# Design review: a nanobody against a DUF2480 family protein

The starting design is a 122-residue nanobody (VHH) directed at a DUF2480 family protein from Bacteroidota. The target sequence may be a single domain of that protein.

Target sequence: MFINKVENTGILALDLIDFKSNLAIQSFDIKTLLYREAIVKEKEFREALTAVDWSAFRNQAVAINCSVDAIIPPWVYMTLAEKLHPVAAYYDFKTVEALEIDLWIQALQAMDLSHFQQQKVVIRARPNIPASLYMLATERLIPIVQTLMYGEVGMAKVIFKKGKV

Starting nanobody: QVQLQESGGGLVQAGGSLRLSCAASGTAFYILDAGWYRQAPGKEREFVATILNSGATYYADSVKGRFTISRDNAKNTVYLQMNSLKPEDTAVYYCAVVVISGRRLGGTKEYWGQGTQVTVSS

Structure prediction before any mutation:
């Protein structure tokens, strides 16, 4: 993957909004599998599992949550993972919002940053970027760049410069 | 497991157009990023274009304004529309995708197509 050069000579931009996921995230509430929406009863739970159309999650992200204050034994999560594994692209026990951040992190983790080797790089200032994305980008770039900056070209704050603390 | 099938290459005269397709098949995956790369004989593989999960696109300077990358998530297919082709665009074109499949072990995986030849005659 390649990031376009910032015009004006040798400063490259990384725009973290570009890693935001467009993958549809389905919410799955464990409550729907509970006896009287409160209790895990294994026989009834397993019967409820057979009624779910798991193919509806094909190639989607699934955010699994529980909207009731029920005691959920760990084997329930294992059973849900067993059902989702062959169909869903991504799943975890998280809110939709947290799962979205996971996907954003995965996209940034997967990016080939070798093009930034020995380059001056600015991470663009953007509203509403999760803090962990700035930290991940910094972690990945510090070992390879000449200079890491934040902001806009010409108005950037230096974060790291090779050979200095 | 994901498999890629490229198509749409061939012989075309300078100034002509081609459209490359890269169809991904498999189970339980989502394409995060996709791109096209090319390799001419005796040269190193070079970046052509990429399209991110968000739809953001990036191009090599040599193809800007002439090539357009796009994706159809419903078909798991990535396209490269190549217009105003030049002899220097002659190369084997490779599709590459980065997919997410199975959250638990931090899993992204990179898959490459086998390549499709594009030849631009003067």
């Amino acid at each position: 993957m390649f990031i376009n050069k910032v015009e004006n000579t040798g400063i490259l931009a990384l725009d973290l909004i570009d890693f935001k996921s467009n993958l549809a995230i389905q919410s799955f509430d464990i409550k729907t599998l509970l006896y009287r929406e409160a209790i895990v009863k294994e026989k009834e739970f397993r019967e409820a599992l057979t009624a779910v159309d798991w193919s509806a999650f094909r190639n989607q992200a699934v955010a699994i949550n529980c909207s009731v204050d029920a005691i959920i034994p760990p084997w329930v999560y294992m059973t849900l993972a067993e059902k989702l594994h062959p169909v869903a692209a991504y799943y975890d026990f998280k809110t939709v919002e947290a799962l979205e951040i996971d996907l954003w992190i995965q996209a940034l983790q997967a990016m080939d940053l070798s093009h930034f080797q020995q380059q001056k790089v600015v991470i663009r200032a953007r509203p509403n970027i999760p803090a962990s994305l700035y930290m991940l980008a910094t972690e990945r770039l510090i070992p390879i760049v000449q200079t890491l900056m934040y902001g806009e070209v010409g108005m950037a704050k230096v974060i790291f410069k090779k050979g200095k603390v | 497991q994901v498999q890629l099938q490229e198509s749409g290459g061939g012989l075309v005269q300078a100034g002509g157009s081609l459209r490359l397709s890269c169809a991904a098949s498999g189970t339980a995956f989502y394409i995060l990023d996709a791109g096209w790369y090319r390799q001419a004989p005796g040269k190193e593989r070079e970046f052509v274009a990429t399209i991110l999960n968000s739809g953001a696109t990036y191009y090599a300077d040599s193809v800007k304004g002439r090539f357009t990358i796009s994706r159809d998530n419903a078909k798991n297919t990535v396209y490269l529309q190549m217009n105003s082709l030049k002899p220097e665009d002659t190369a084997v074109y490779y599709c590459a995708v980065v997919v997410i499949s199975g959250r638990r072990l931090g899993g992204t995986k990179e898959y490459w197509g086998q390549g499709t030849q594009v030849t631009v005659s003067s």

All structures and binding outcomes here are computed, not measured. Residues are numbered sequentially along each chain, without an antibody numbering scheme.

The nanobody uses all three CDR loops. CDR1 lies against the target's Leu23, Asn59 and Val87, while CDR2 covers Asp18, Phe19, Ser21 and Asn22. CDR3 runs beside the target strand from Tyr90 to Asp92 and reaches the helix bearing Gln106 and Ala110. The framework residues Tyr37 and Phe47 meet the target's N-terminus.

Each step modifies the current lead, the best design so far, and is judged against it.

## 1. Ile100 to Asp

Replacing Ile100 with Asp in CDR3 makes predicted binding weaker. The isoleucine rests against the target's Tyr90 and Gln106, whereas the aspartate variant cannot be placed on the target with confidence. A short, charged side chain is probably a poor partner for the aromatic ring, though the uncertain placement prevents a detailed explanation. Ile100 stays.

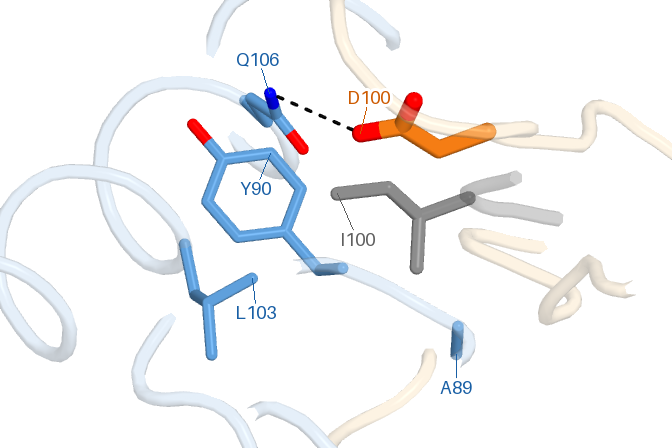
Ile100 to Asp near the target's Ala89, Tyr90, Leu103 and Gln106, with the old side chain gray, the new one orange and target residues blue. Dashes in these pictures mark polar contacts in a single prediction; the description keeps to bonds found in a majority of the models.

## 2. Ala28 to Asp

Changing Ala28 to Asp in CDR1 leaves predicted binding about the same. The alanine touches the target's Val87 and hydrogen-bonds to Asn59 through its backbone. The aspartate exchanges these contacts for a salt bridge with Arg58 and contact with Pro86. The trade appears to be even, and the replacement is not kept.

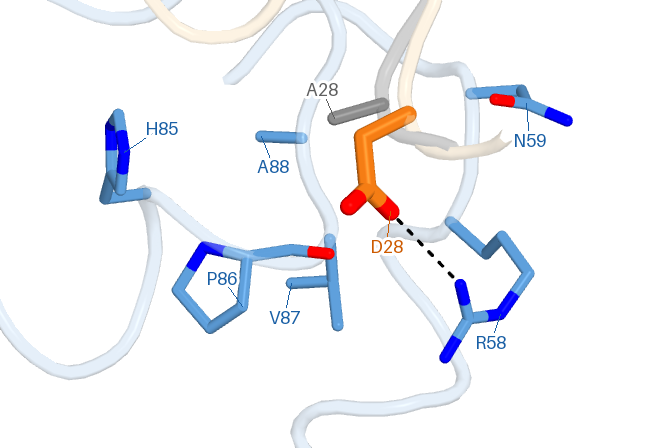
Ala28 to Asp, with the target's Arg58, Asn59, Pro86 and Val87.

## 3. Ser101 to Ala

Ser101 to Ala, in CDR3, has no clear effect on expected affinity. Both residues only graze the target's Ala89, which suggests that the serine hydroxyl contributes little. The current lead keeps its serine.

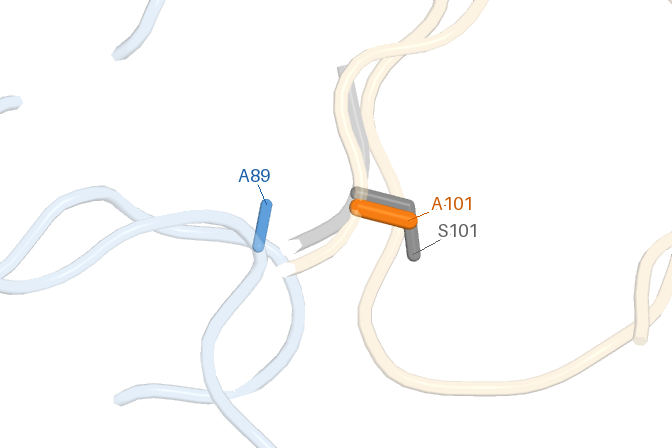
Ser101 to Ala beside the target's Ala89.

## 4. Gly106 to His

With Gly106 changed to His in CDR3, predicted binding is essentially unchanged. The glycine brushes the target's Gln106, and the histidine finds no lasting partner. The added ring seems to be tolerated without joining the interface, and it is not carried forward.

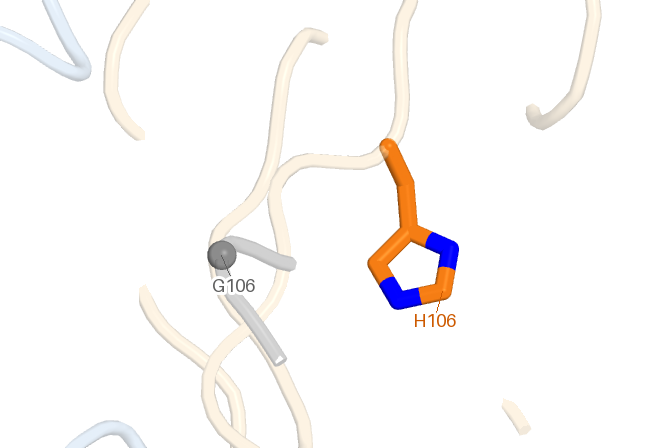
Gly106 to His, with the old binder overlaid on the new pose and no target residue near enough to be drawn.

## 5. Leu52 to Gln and Ile100 to Leu

Together, Leu52 to Gln in CDR2 and Ile100 to Leu in CDR3 leave expected affinity about where it was. Leu52 touches the target's Asp18 and Phe19, while the glutamine keeps Phe19 and reaches Met111 instead. Leu100 meets Tyr90 and Gln106 just as its isomer does. Both replacements may be tolerated, but their separate effects are unknown. Neither is kept.

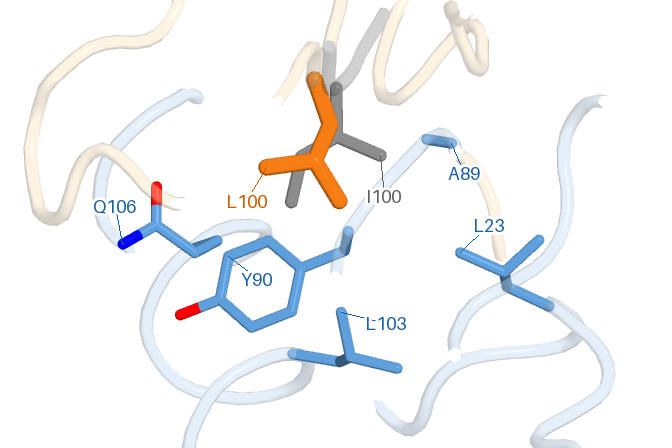
Ile100 to Leu, with the target's Leu23, Tyr90, Leu103 and Gln106.

## 6. Tyr58 to Asn

Predicted binding holds level when Tyr58 is changed to Asn in CDR2. The tyrosine lies against the target's Ile3 and Asn4 and hydrogen-bonds to Asp18. The smaller asparagine gives these up for a hydrogen bond to the Ile3 backbone. The ring's contacts with the N-terminus therefore seem dispensable, but with nothing gained, Tyr58 remains.

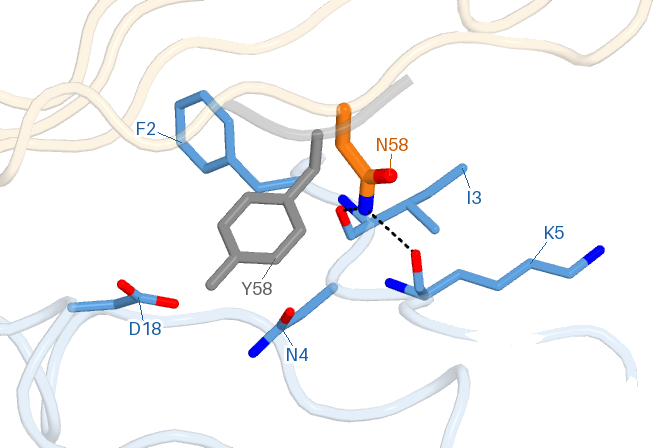
Tyr58 to Asn, with the target's Phe2, Ile3, Asn4 and Asp18.

## 7. Arg103 to His

Arg103 to His, in CDR3, is expected to enhance affinity greatly. Both side chains lie against the target's Tyr91 and Asp92, but the arginine's salt bridge with Asp92 becomes a hydrogen bond from histidine. That exchange alone does not explain so large a gain.

The surrounding interface also changes. The nanobody's Tyr37 leaves the target's Met1 to hydrogen-bond with Asp112, Leu52 and Tyr58 gain contact with Met111, and Phe47 lets go of Phe2. In this model, the backbone from Ser101 to Arg104 also pairs with the target's Ala89 and Tyr91. The compact ring may let CDR3 settle more closely along the strand. This variant becomes the current lead.

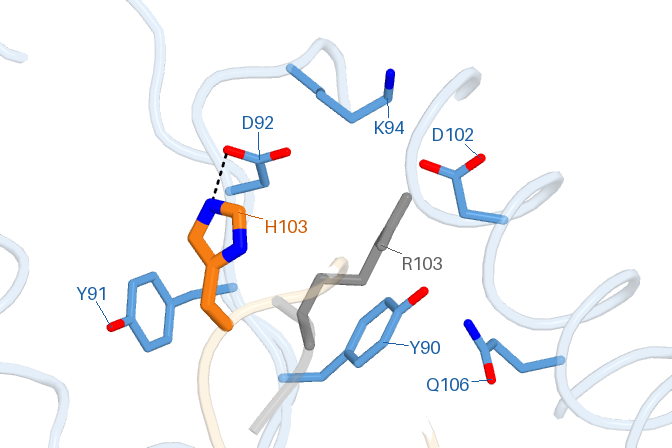
Arg103 to His, with the target's Tyr90, Tyr91, Asp92 and Lys94.

## 8. Gly102 to Ile

Predicted binding is much weaker after changing Gly102 to Ile in CDR3. The glycine forms backbone hydrogen bonds with the target's Ala89 and Tyr91. Isoleucine keeps the Ala89 bond and touches Tyr90 and Tyr91, but loses the backbone bond to Tyr91. Its branched side chain probably obstructs the close approach of the two backbones, at a cost the added hydrophobic contact cannot repay. Gly102 stays.

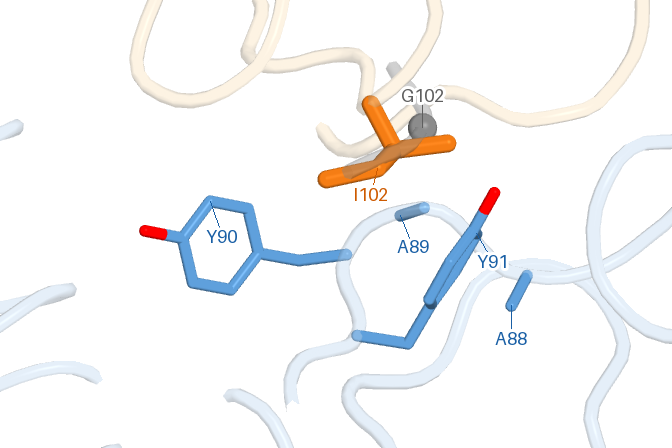
Gly102 to Ile, with the target's Ala88, Ala89, Tyr90 and Tyr91.

## 9. Ser101 to Arg

Ser101 to Arg is expected to reduce affinity. The backbone hydrogen bond to the target's Ala89 survives, but the long side chain gains no partner. Further along CDR3, Arg104 loses its backbone bond to Tyr91 and its close fit against Asp92. Extra bulk at 101 may disturb how the loop lies along the strand, and the serine is retained.

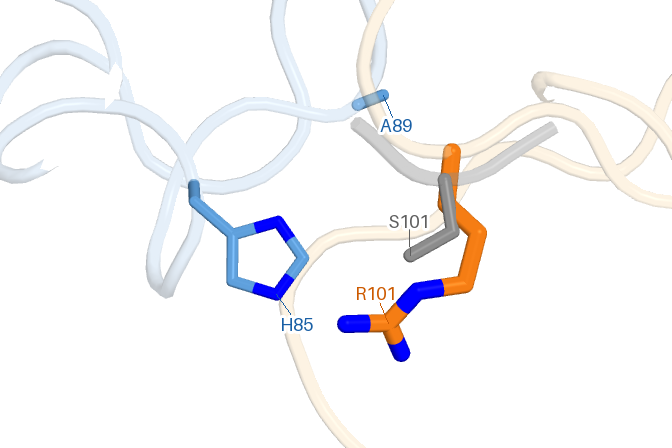
Ser101 to Arg, with the target's His85 and Ala89.

## 10. Ile100 to Met

Changing Ile100 to Met gives weaker predicted binding. In the current lead the isoleucine touches the target's Tyr90, and methionine keeps that contact while extending to Leu103. In CDR2, however, Leu52 loses Met111 and Asn53 loses a hydrogen bond to the Asn22 backbone. The longer, more flexible side chain may shift the nanobody's seating, though the local contacts do not explain the decline. Ile100 stays.

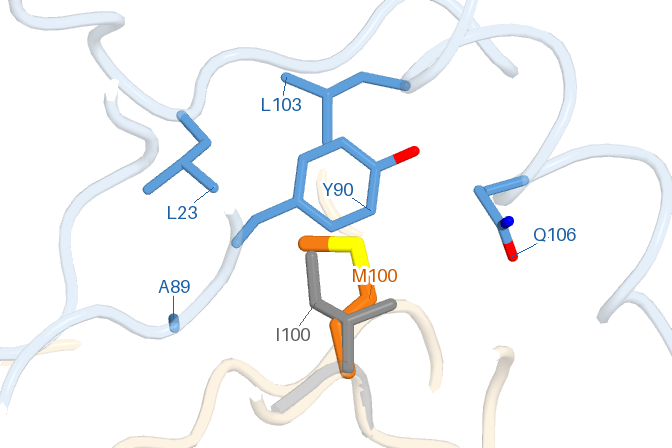
Ile100 to Met, with the target's Leu23, Tyr90, Leu103 and Gln106.

## 11. Gly102 to Glu

Gly102 to Glu is expected to reduce affinity sharply. The glycine's backbone bonds to the target's Ala89 and Tyr91 disappear, and the glutamate makes no persistent contact. Neighboring His103 also loses its hold on Asp92. Since a hydrophobic and a charged replacement both fare badly, the likely requirement is glycine's small size or backbone freedom. The current lead is unchanged.

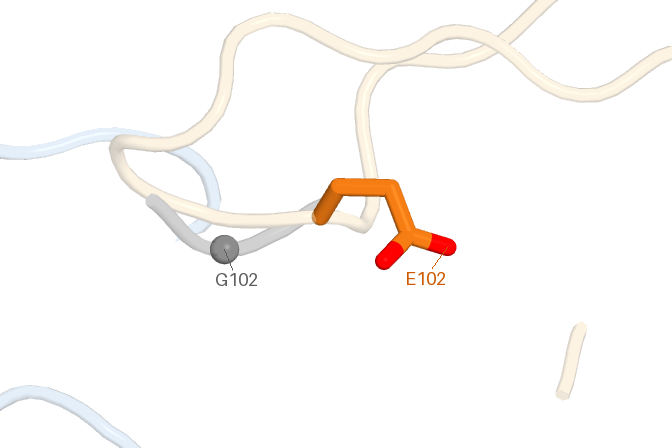
Gly102 to Glu, with the old binder overlaid on the new pose and no target residue within drawing range.

## 12. Arg104 to Met

With Arg104 changed to Met in CDR3, predicted binding is weaker. The arginine lies along the target's Tyr90, forms salt bridges with Asp92 and Asp102, and bonds to Tyr91 backbone to backbone. It does so despite the like charge of nearby Lys94. Methionine still touches Tyr90 and both aspartates but loses the salt bridges and the backbone bond. Length alone appears insufficient at this acidic site, so Arg104 is kept.

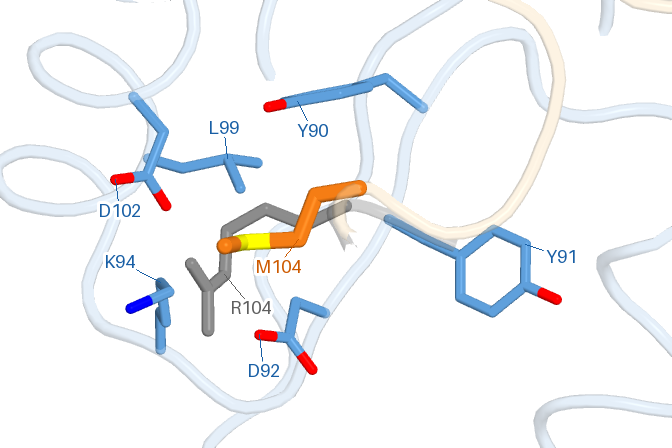
Arg104 to Met, with the target's Tyr90, Asp92, Lys94 and Asp102.

## 13. Arg104 to Asp

Reversing the charge, Arg104 to Asp, also weakens predicted binding. The aspartate forms a salt bridge with the target's Lys94, but it sits close to the negative Asp92 and Asp102 and loses the arginine's contact with Tyr90. Together with the methionine result, this suggests that the acidic residues set the site's preference more than the lysine does. Arg104 remains.

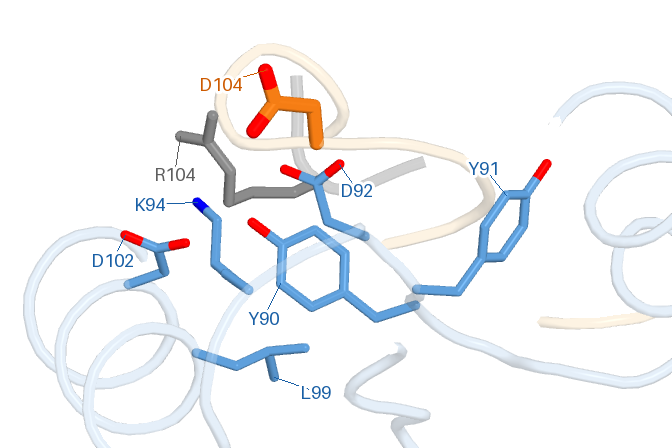
Arg104 to Asp, with the target's Tyr90, Asp92, Lys94 and Asp102.

## 14. Asn53 to Asp

Asn53 to Asp, in CDR2, makes little difference to predicted binding. The similarly shaped aspartate preserves the asparagine's contact with the target's Ser21 and its hydrogen bonds with Asn22. It adds a hydrogen bond to Ser21 and fits closer against Asn22. These gains may be offset by the cost of drawing a charged group out of water. The current lead stays as it is.

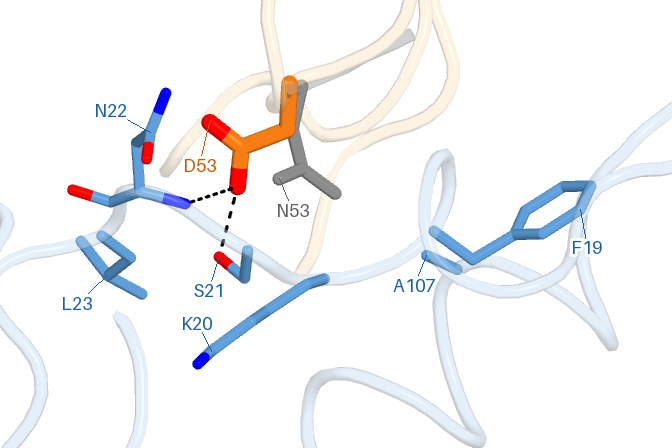
Asn53 to Asp, with the target's Lys20, Ser21, Asn22 and Leu23.

## 15. Asn53 to Asp and Ile100 to Val

Combining Asn53 to Asp with Ile100 to Val makes predicted binding stronger. Asp53 makes the same contacts with the target's Ser21 and Asn22 as in step 14. Val100 keeps the isoleucine's contact with Tyr90 and adds Leu103, while the nanobody's Thr108 comes against Gln106.

Because Asp53 alone is neutral, the gain likely comes from the valine or from the pair acting together. Methionine also reaches Leu103, so valine's compact, branched shape may matter more than that contact. Both replacements enter the current lead.

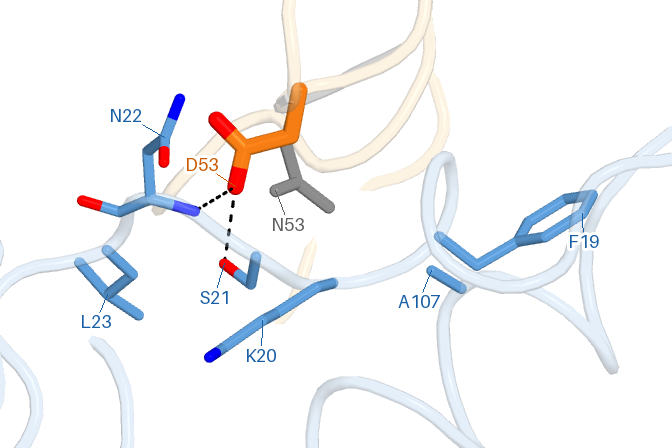
Asn53 to Asp, with the target's Phe19, Ser21, Asn22 and Leu23.

## 16. Thr108 to Leu

Thr108 to Leu, in CDR3, is expected to enhance affinity. The threonine touches only the target's Gln106, whereas leucine spreads across Gln106, Gln109 and Ala110 on one face of the helix. The nanobody's Leu32 and Asp33 also gain contact with Ala110, and Val100 with Gln106. The larger nonpolar side chain probably suits the alanine methyl group and the aliphatic parts of the glutamines. Leu108 joins the current lead.

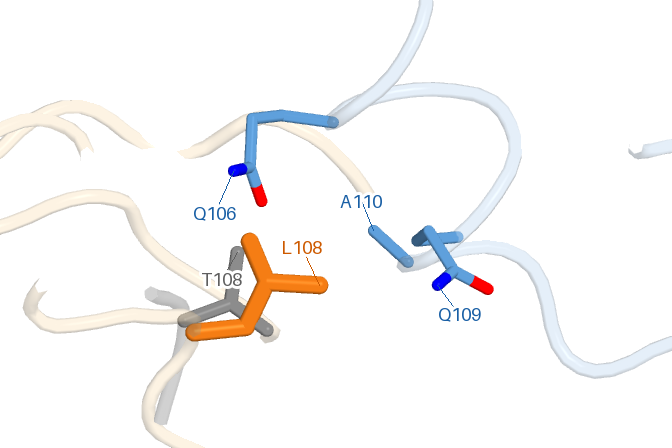
Thr108 to Leu, with the target's Gln106, Gln109 and Ala110.

## 17. Ser101 to Leu

Predicted binding is weaker when Ser101 is changed to Leu. Like arginine, leucine retains the backbone hydrogen bond to the target's Ala89 and adds no side-chain contact. Elsewhere, Leu32 loses the target's Ala110, Leu52 loses Met111 and Val100 loses Gln106. With alanine tolerated earlier and both larger residues unfavorable, size seems to be the constraint. Ser101 stays.

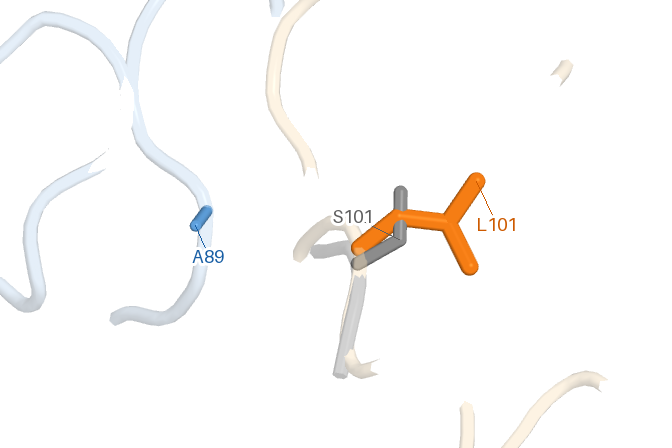
Ser101 to Leu beside the target's Ala89.

## The final design

The best design overall comes from step 16 and carries Asn53 to Asp, Ile100 to Val, Arg103 to His and Thr108 to Leu. Its predicted binding is much stronger than that of the starting design, and its interface is modelled with confidence.

Final nanobody: QVQLQESGGGLVQAGGSLRLSCAASGTAFYILDAGWYRQAPGKEREFVATILDSGATYYADSVKGRFTISRDNAKNTVYLQMNSLKPEDTAVYYCAVVVVSGHRLGGLKEYWGQGTQVTVSS

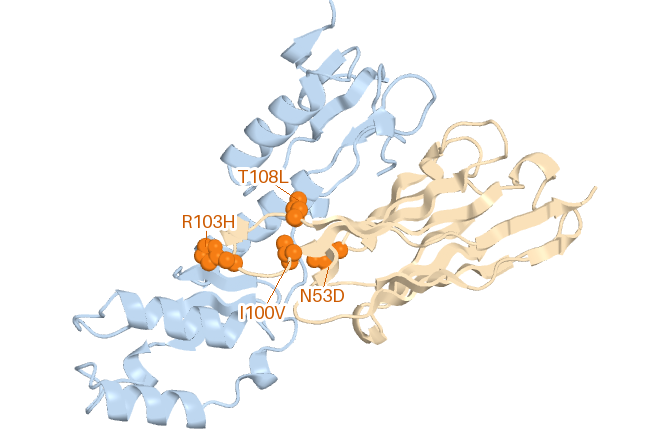
The whole final complex, with the target pale blue, the nanobody pale orange and the side chains that differ from the start as orange spheres.

## What this target wants from a binder

The predictions favor a CDR3 whose backbone pairs with the target's Ala89 and Tyr91, using a small residue at 101 and glycine at 102. They prefer histidine to arginine at 103, beside the target's Tyr91 and Asp92. At 104 they favor arginine, which lies along Tyr90 and bridges to Asp92 and Asp102.

Beside this strand, the models favor a compact, branched hydrophobic residue at 100 against the target's Tyr90, with valine doing best when accompanied by Asp53. Leucine at 108 covers the helix from Gln106 to Ala110. CDR1 and CDR2 supply supporting contacts around the target's Asn59 and from Asp18 to Leu23, where the replacements tried alone make little predicted difference.

The predictions argue against adding a side chain at 102, adding bulk at 101, placing aspartate or methionine at 100, and removing or reversing the positive charge at 104. They do not reward a new salt bridge or hydrophobic contact for its own sake, least of all when it costs the backbone pairing between CDR3 and the target strand.